A tyrosine on a helix of spermidine N(1)-acetyltransferase, from Alphaproteobacteria, is the landmark of this site: our 119-residue nanobody surrounds it with leucines and aromatic rings. Every structure and binding outcome here is computed, not measured.

Target: MTFTIRHAEPADAPALHAILTSPHVVLGTMRLRHMRLKNTEDRLAPDPNLVQLVAASDGEVSGFAELVLNTNVPRASHSAELNMVVTSERSQGKGVARALIGVLIRLCDGYYRIRRISLIVWVDNTRAIELYRALGFKEEGVMRDFVRTEEGYCDALQMARLSNH

Starting nanobody: QLQLVESGGGLVQPGGSLRLSCEASGFISSILLMGWYRQAPGKQRELVAFIYNESNIRYADSVKGRFTISRDNAKNTVYLQMNSLRPEDTAIYYCAALVFSGGKNYDYWGKGTPVTVSS

Predicted starting complex, target first:
Amino acid sequence: MTFTIRHAEPADAPALHAILTSPHVVLGTMRLRHMRLKNTEDRLAPDPNLVQLVAASDGEVSGFAELVLNTNVPRASHSAELNMVVTSERSQGKGVARALIGVLIRLCDGYYRIRRISLIVWVDNTRAIELYRALGFKEEGVMRDFVRTEEGYCDALQMARLSNH
Amino acid sequence: QLQLVESGGGLVQPGGSLRLSCEASGFISSILLMGWYRQAPGKQRELVAFIYNESNIRYADSVKGRFTISRDNAKNTVYLQMNSLRPEDTAIYYCAALVFSGGKNYDYWGKGTPVTVSS
Repeated sequence: MTFTIRHAEPADAPALHAILTSPHVVLGTMRLRHMRLKNTEDRLAPDPNLVQLVAASDGEVSGFAELVLNTNVPRASHSAELNMVVTSERSQGKGVARALIGVLIRLCDGYYRIRRISLIVWVDNTRAIELYRALGFKEEGVMRDFVRTEEGYCDALQMARLSNH
Repeated sequence: QLQLVESGGGLVQPGGSLRLSCEASGFISSILLMGWYRQAPGKQRELVAFIYNESNIRYADSVKGRFTISRDNAKNTVYLQMNSLRPEDTAIYYCAALVFSGGKNYDYWGKGTPVTVSS
């Protein structure tokens, strides 16, 4: 089970787009349903408030994670949002998401000095919730009817990890 | 196996300048970020500056506007240009790198290069 982690680059846009528009990712977020390649290209444009990582196996992109920093918000600059963690269908269950988040945590703790990392996850995504708990994230609240689904609505769970310094 | 070798330290008067270099060798394709820490006598090691990529560079508040970090990818070298040096900048400066290899994160450190700012 060998993969590398590196910075996302603009040239990764087609491969990332394929992951973002795949059924298992789209079902997990309604905001990606109408996504065009240009939307993915814009996401990968250089931005000092973004930390974006790809995982690759044998040169093929297998995962992506994005952390949003609050560099220009002085009272919030100690916090960041784990905005997206996705893996290709073929790479599910192989520790890719865990490794991507682990790298982001190390960057936060040792370099960006982020005290608080937060995220939002659908309440029925029990696998992701268990992973976040194992990585030190704790529940902070339930946001009722946060996302529209085919069957109605789904609650979202707010979670956060605080650095020990 | 990654190796980090610092150079460019020395003695300088207040208001002077120094340029530190850190050359990386070995498994350089596994480097996620490089930066500089420093440790003054009797103090904890503190972050000075790092470069994630050309658009994402950070500085400690105490050095903003005086220090500049840059990278030469062809030489796998990171530089720290230190201007307007003050006595409180006196420390051993360490090059650092975050690496992902074998499914784990690793922190690598150079041996350090001393900088003394004194009359």

Numbering runs sequentially along each chain, without an antibody scheme, and the landmark is target Tyr111. Each mutant edits the best binder so far, the incumbent.

## Ser55Ala

Problem: Ser55, in CDR2, grazes the target's Pro46–Pro48 loop. Does alanine favour or disfavour binding?

Solution: It disfavours predicted binding. Alanine rests against target Pro46, but binder Asn56 loses its hydrogen bond to the target's Pro48 backbone, perhaps through a loop shift.

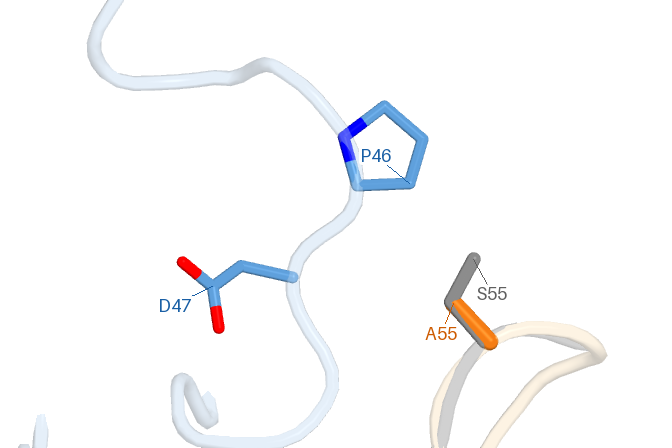
Ser55Ala beside target Pro46 and Asp47, with the old side chain gray, the new orange and the target blue. Each close-up shows one of several predicted models, with close polar atoms joined by dashes; the text counts only contacts that most of the models share.

## Tyr52Phe

Problem: CDR2's Tyr52 lies against target His7, Val51 and Leu53, hydrogen-bonding to His7 and the Gln52 backbone. Would phenylalanine help or hurt?

Solution: Help, in the prediction, making this the incumbent. Both bonds go while the packing stays, suggesting that this largely greasy patch prefers a ring without a hydroxyl.

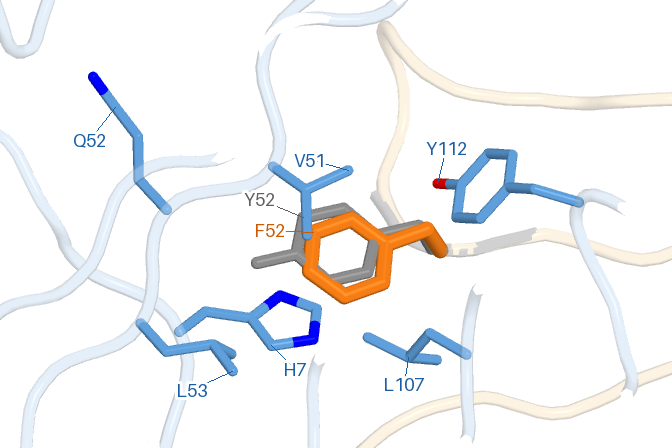
Tyr52Phe among target His7, Val51, Gln52 and Leu53.

## Ser55Asp

Problem: How would you describe the impact of aspartate at Ser55, which skims target Pro46, Asp47 and Pro48?

Solution: Negligible for predicted binding. Aspartate meets target Pro46, while binder Arg58 stops packing against target Thr71. The charge apparently finds no partner.

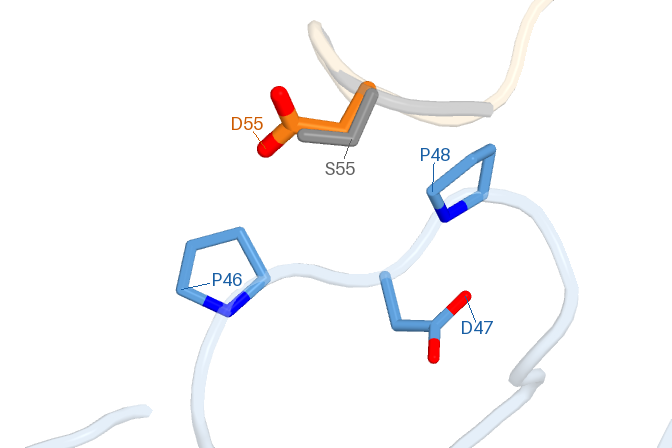
Ser55Asp near target Pro46, Asp47 and Pro48.

## Asp107Asn

Problem: CDR3's Asp107 forms a salt bridge with target Arg106. What's the effect of asparagine?

Solution: Neutral, as modelled. Asparagine instead hydrogen-bonds to target Tyr111, and binder Asn105 switches its bond from target Gly102 to Arg106, plausibly offsetting the lost bridge.

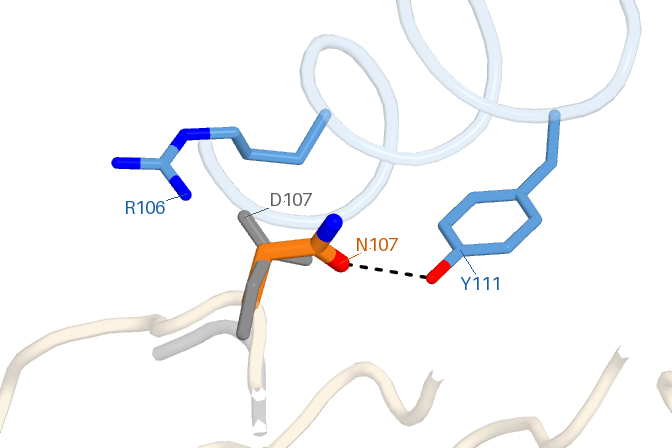
Asp107Asn with target Arg106 and Tyr111.

## Leu98Met

Problem: CDR3's Leu98 leans on the target helix at Arg106 and Leu107. Does methionine favour or disfavour binding?

Solution: It is predicted to do neither. Methionine also reaches target Val103 and Tyr111, but binder Phe100 and Asn105 each give up some contact, which may cancel the gain.

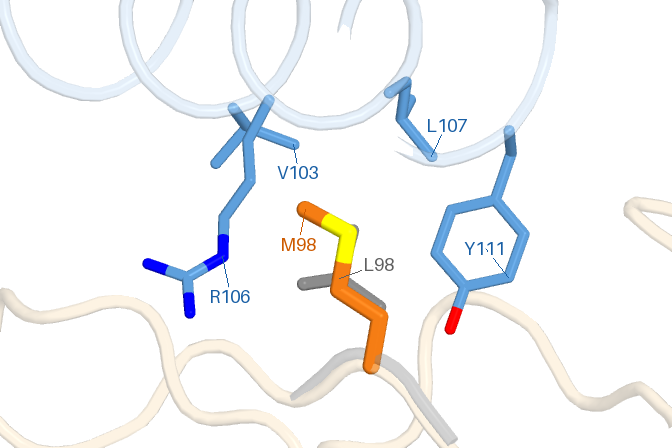
Leu98Met along target Val103, Arg106, Leu107 and Tyr111.

## Asn105Glu

Problem: CDR3's Asn105 touches target Val103 and Arg106 and hydrogen-bonds to the Gly102 backbone. Would glutamate help or hurt?

Solution: Neither, really, by prediction. Glutamate keeps that packing and bonds to the target's Val103 backbone instead, seemingly an even trade.

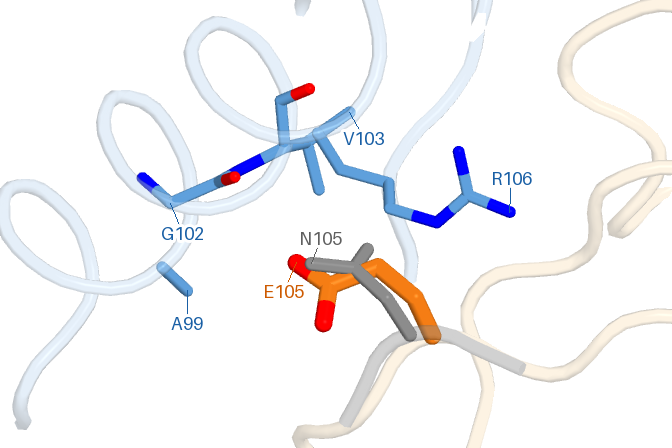
Asn105Glu beside target Gly102, Val103 and Arg106.

## Phe100Ile

Problem: CDR3's Phe100 nestles among target Phe3, Thr4, Ile5, Ala99 and Val103. How would you describe isoleucine's impact?

Solution: Negative, most likely, for modelled binding. Isoleucine retains only target Ile5 and Val103, and binder Leu32 loses both. The larger ring is probably needed to span strand and helix.

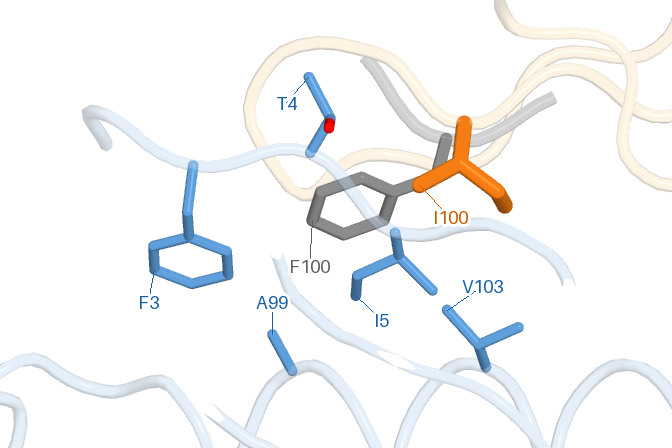
Phe100Ile among target Phe3, Thr4, Ile5, Ala99 and Val103.

## Ser55Met

Problem: Ser55 only brushes the target's Pro46–Pro48 loop. What does methionine do to binding?

Solution: Nothing, as computed. It contacts target Pro46 and Pro48, but binder Arg58 loses its hydrogen bond to the latter's backbone, possibly erasing the benefit.

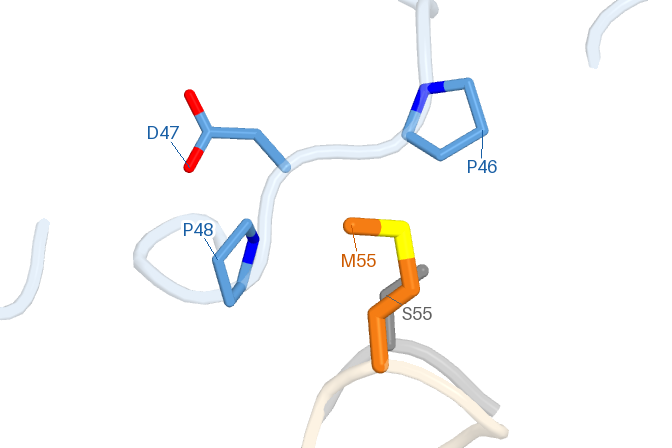
Ser55Met near target Pro46, Asp47 and Pro48.

## Gly103Phe

Problem: CDR3's Gly103 is just within reach of target Met1. Does phenylalanine favour or disfavour binding?

Solution: It disfavours binding in the model. The ring finds target Phe3, while binder Phe100 loses target Thr4. The loop may depend on glycine's backbone freedom.

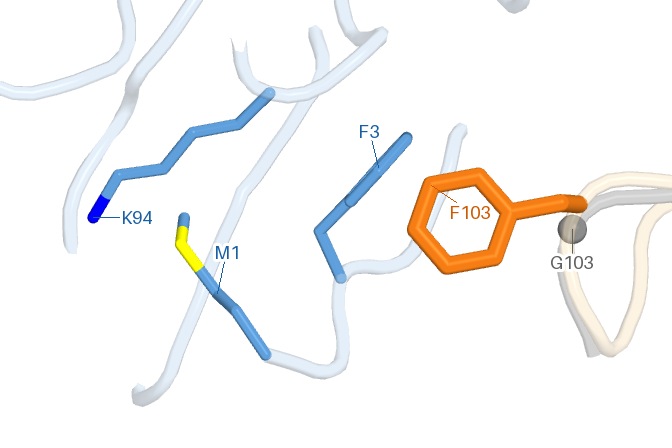
Gly103Phe with target Met1, Phe3 and Lys94.

## Leu33Trp

Problem: CDR1's Leu33 sits against target Leu107 and Tyr111. Would tryptophan help or hurt?

Solution: Hurt, and badly, the prediction says. Tryptophan keeps those partners, but binder Tyr37 loses packing with target Tyr111, and binder Arg58 loses its Pro48 bond and Thr71 packing on the target. The bulk probably pushes the surfaces out of register.

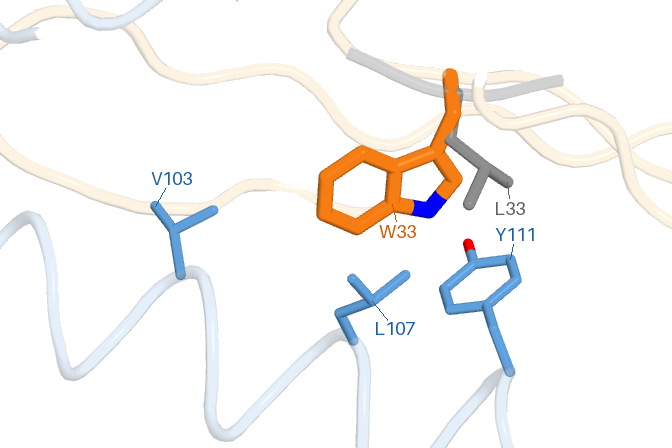
Leu33Trp beside target Val103, Leu107 and Tyr111.

## Asn105Asp

Problem: Asn105 still bonds to the target's Gly102 backbone and touches Val103 and Arg106. How would you describe aspartate's impact?

Solution: Negative for predicted binding. A salt bridge forms with target Arg106, but the Gly102 and Val103 contacts vanish. Since glutamate is tolerated, lost contact is a likelier cause than charge alone.

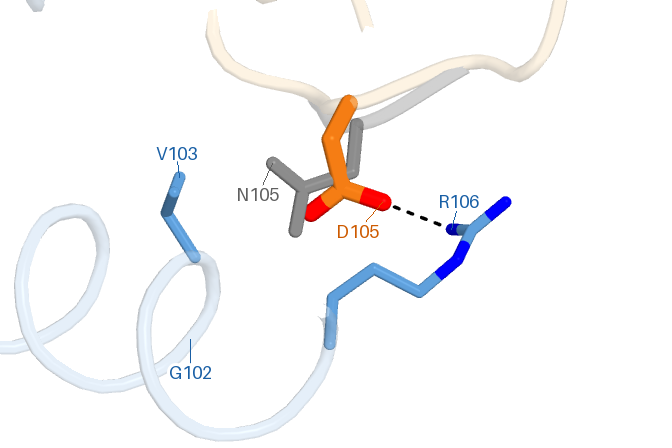
Asn105Asp with target Gly102, Val103 and Arg106.

## Leu32Ile

Problem: CDR1's Leu32 touches target Ile5, Arg6 and Val103, and its backbone bonds to His7. What's isoleucine's effect?

Solution: Positive, as predicted, and this mutant becomes the incumbent. Isoleucine keeps target Ile5 and Val103 and exchanges Arg6 and His7 for Leu107. Its earlier branching may fit this hydrophobic patch well enough to outweigh the losses, including some at binder Tyr37.

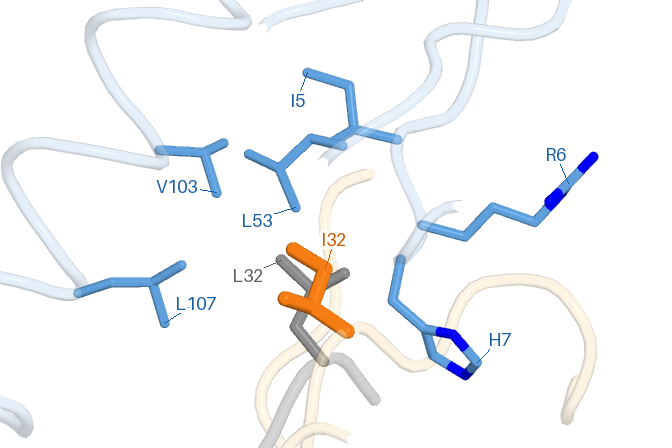
Leu32Ile among target Ile5, Arg6, His7, Val103 and Leu107.

## Asn53Ser

Problem: CDR2's Asn53 has no lasting contact with the target. Does serine favour or disfavour binding?

Solution: It does neither in the model. Serine touches target His7, apparently too lightly to matter.

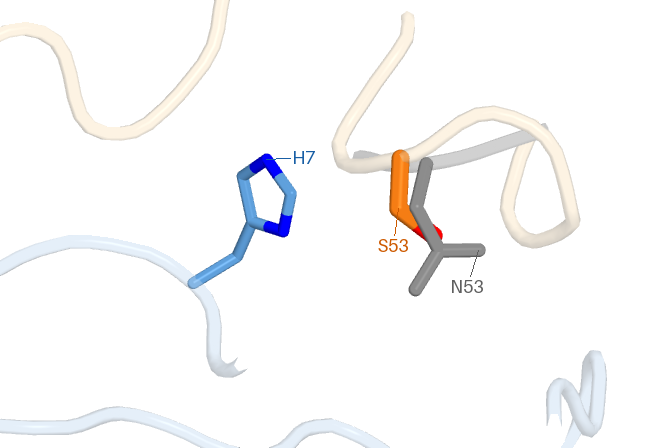
Asn53Ser beside target His7.

## Leu33Val

Problem: Would shortening Leu33 to valine, against target Leu107 and Tyr111, help or hurt?

Solution: Neither, really, as computed. Valine holds both partners, and binder Phe52 now reaches target Leu107, so neighbours may compensate for the smaller side chain.

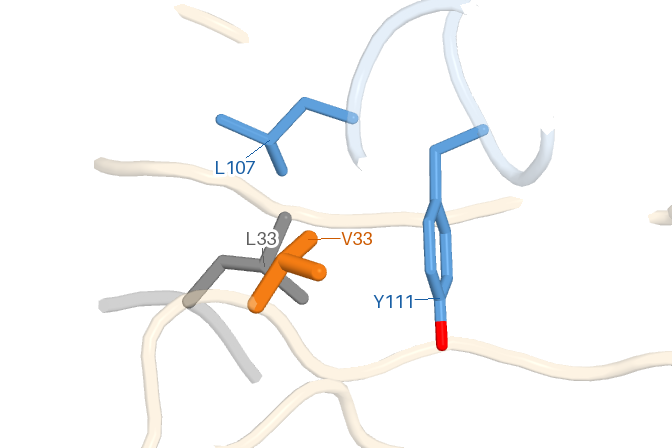
Leu33Val with target Leu107 and Tyr111.

## Arg58Leu

Problem: CDR2's Arg58 hydrogen-bonds to target Thr71 and the Pro48 backbone while lying against Tyr112. How would you describe leucine's impact?

Solution: Negative, the model suggests. Leucine merely grazes target Tyr111 and Tyr112, presumably lacking the reach and hydrogen-bond donors this polar edge requires.

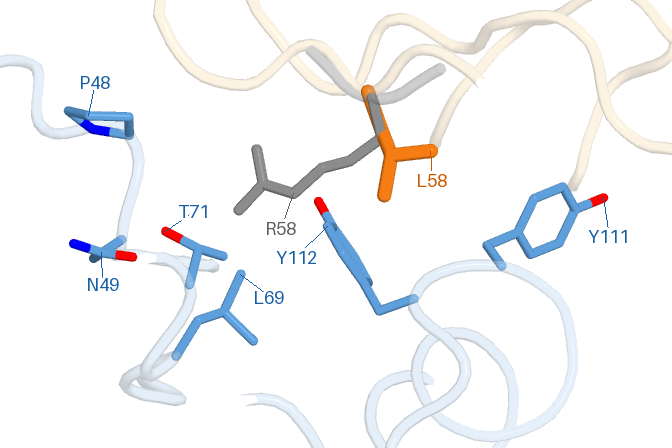
Arg58Leu near target Pro48, Thr71, Tyr111 and Tyr112.

## Phe50Leu

Problem: CDR2's Phe50 presses against target Tyr111 and Tyr112. What's leucine's effect?

Solution: Neutral, by prediction. Leucine keeps both tyrosines. Binder Asn56 and Arg58 lose hydrogen bonds, but new contacts from binder Leu33, Ala97 and Leu98 to those tyrosines may restore the balance.

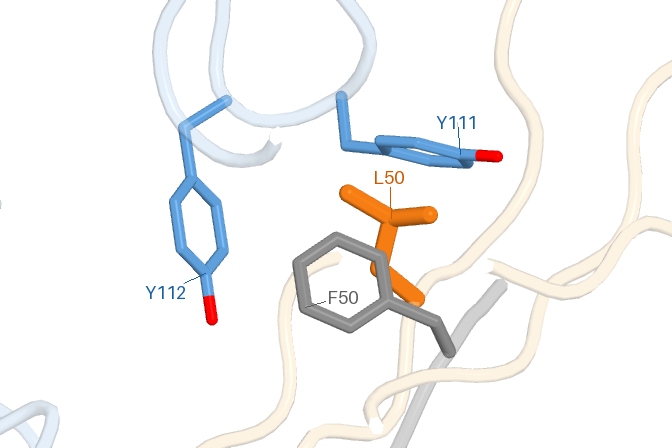
Phe50Leu against target Tyr111 and Tyr112.

## Ser101His

Problem: CDR3's Ser101 skims target Phe3 and Thr4. Does histidine favour or disfavour binding?

Solution: It is expected to do neither. Histidine makes no persistent target contact, so this side chain probably contributes little.

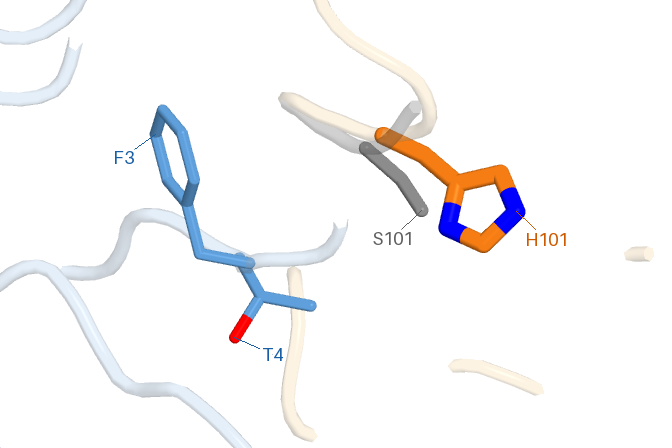
Ser101His near target Phe3 and Thr4.

## What this target wants

The overall best design is Leu32Ile + Tyr52Phe, predicted to bind far better than the start, with a confidently modelled interface.

Final nanobody: QLQLVESGGGLVQPGGSLRLSCEASGFISSIILMGWYRQAPGKQRELVAFIFNESNIRYADSVKGRFTISRDNAKNTVYLQMNSLRPEDTAIYYCAALVFSGGKNYDYWGKGTPVTVSS

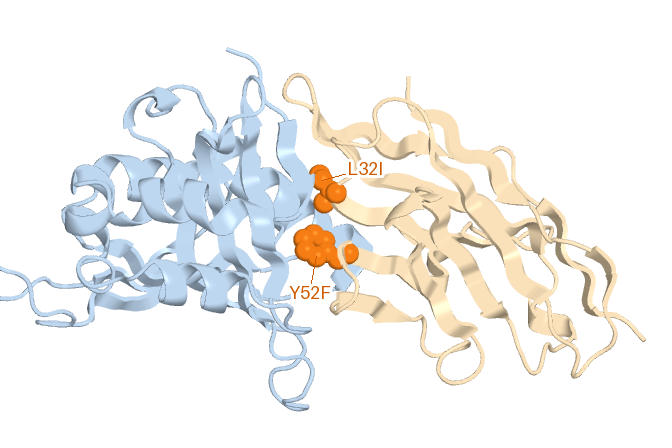
The final complex, with the target pale blue, the binder pale orange and the Leu32Ile + Tyr52Phe side chains as orange spheres.

The predictions favour a closely fitted hydrophobic centre. On the binder, that means isoleucine at 32 against target Ile5, Val103 and Leu107, phenylalanine at 52 over target Val51 and Leu53, and a ring at 100 bridging strand and helix. Around target Leu107, Tyr111 and Tyr112 there is some latitude: binder position 33 accepts leucine or valine, 50 phenylalanine or leucine, and 98 leucine or methionine.

At the polar edges, they favour keeping binder Arg58 for its reach and hydrogen bonds. Position 105 accepts asparagine or glutamate, and 107 aspartate or asparagine.

They argue against tryptophan at 33, alanine at 55, leucine at 58, isoleucine at 100, phenylalanine at 103 and aspartate at 105. An extra contact or salt bridge is no guarantee here: both predicted gains come from subtle edits to side chains already packed against the target.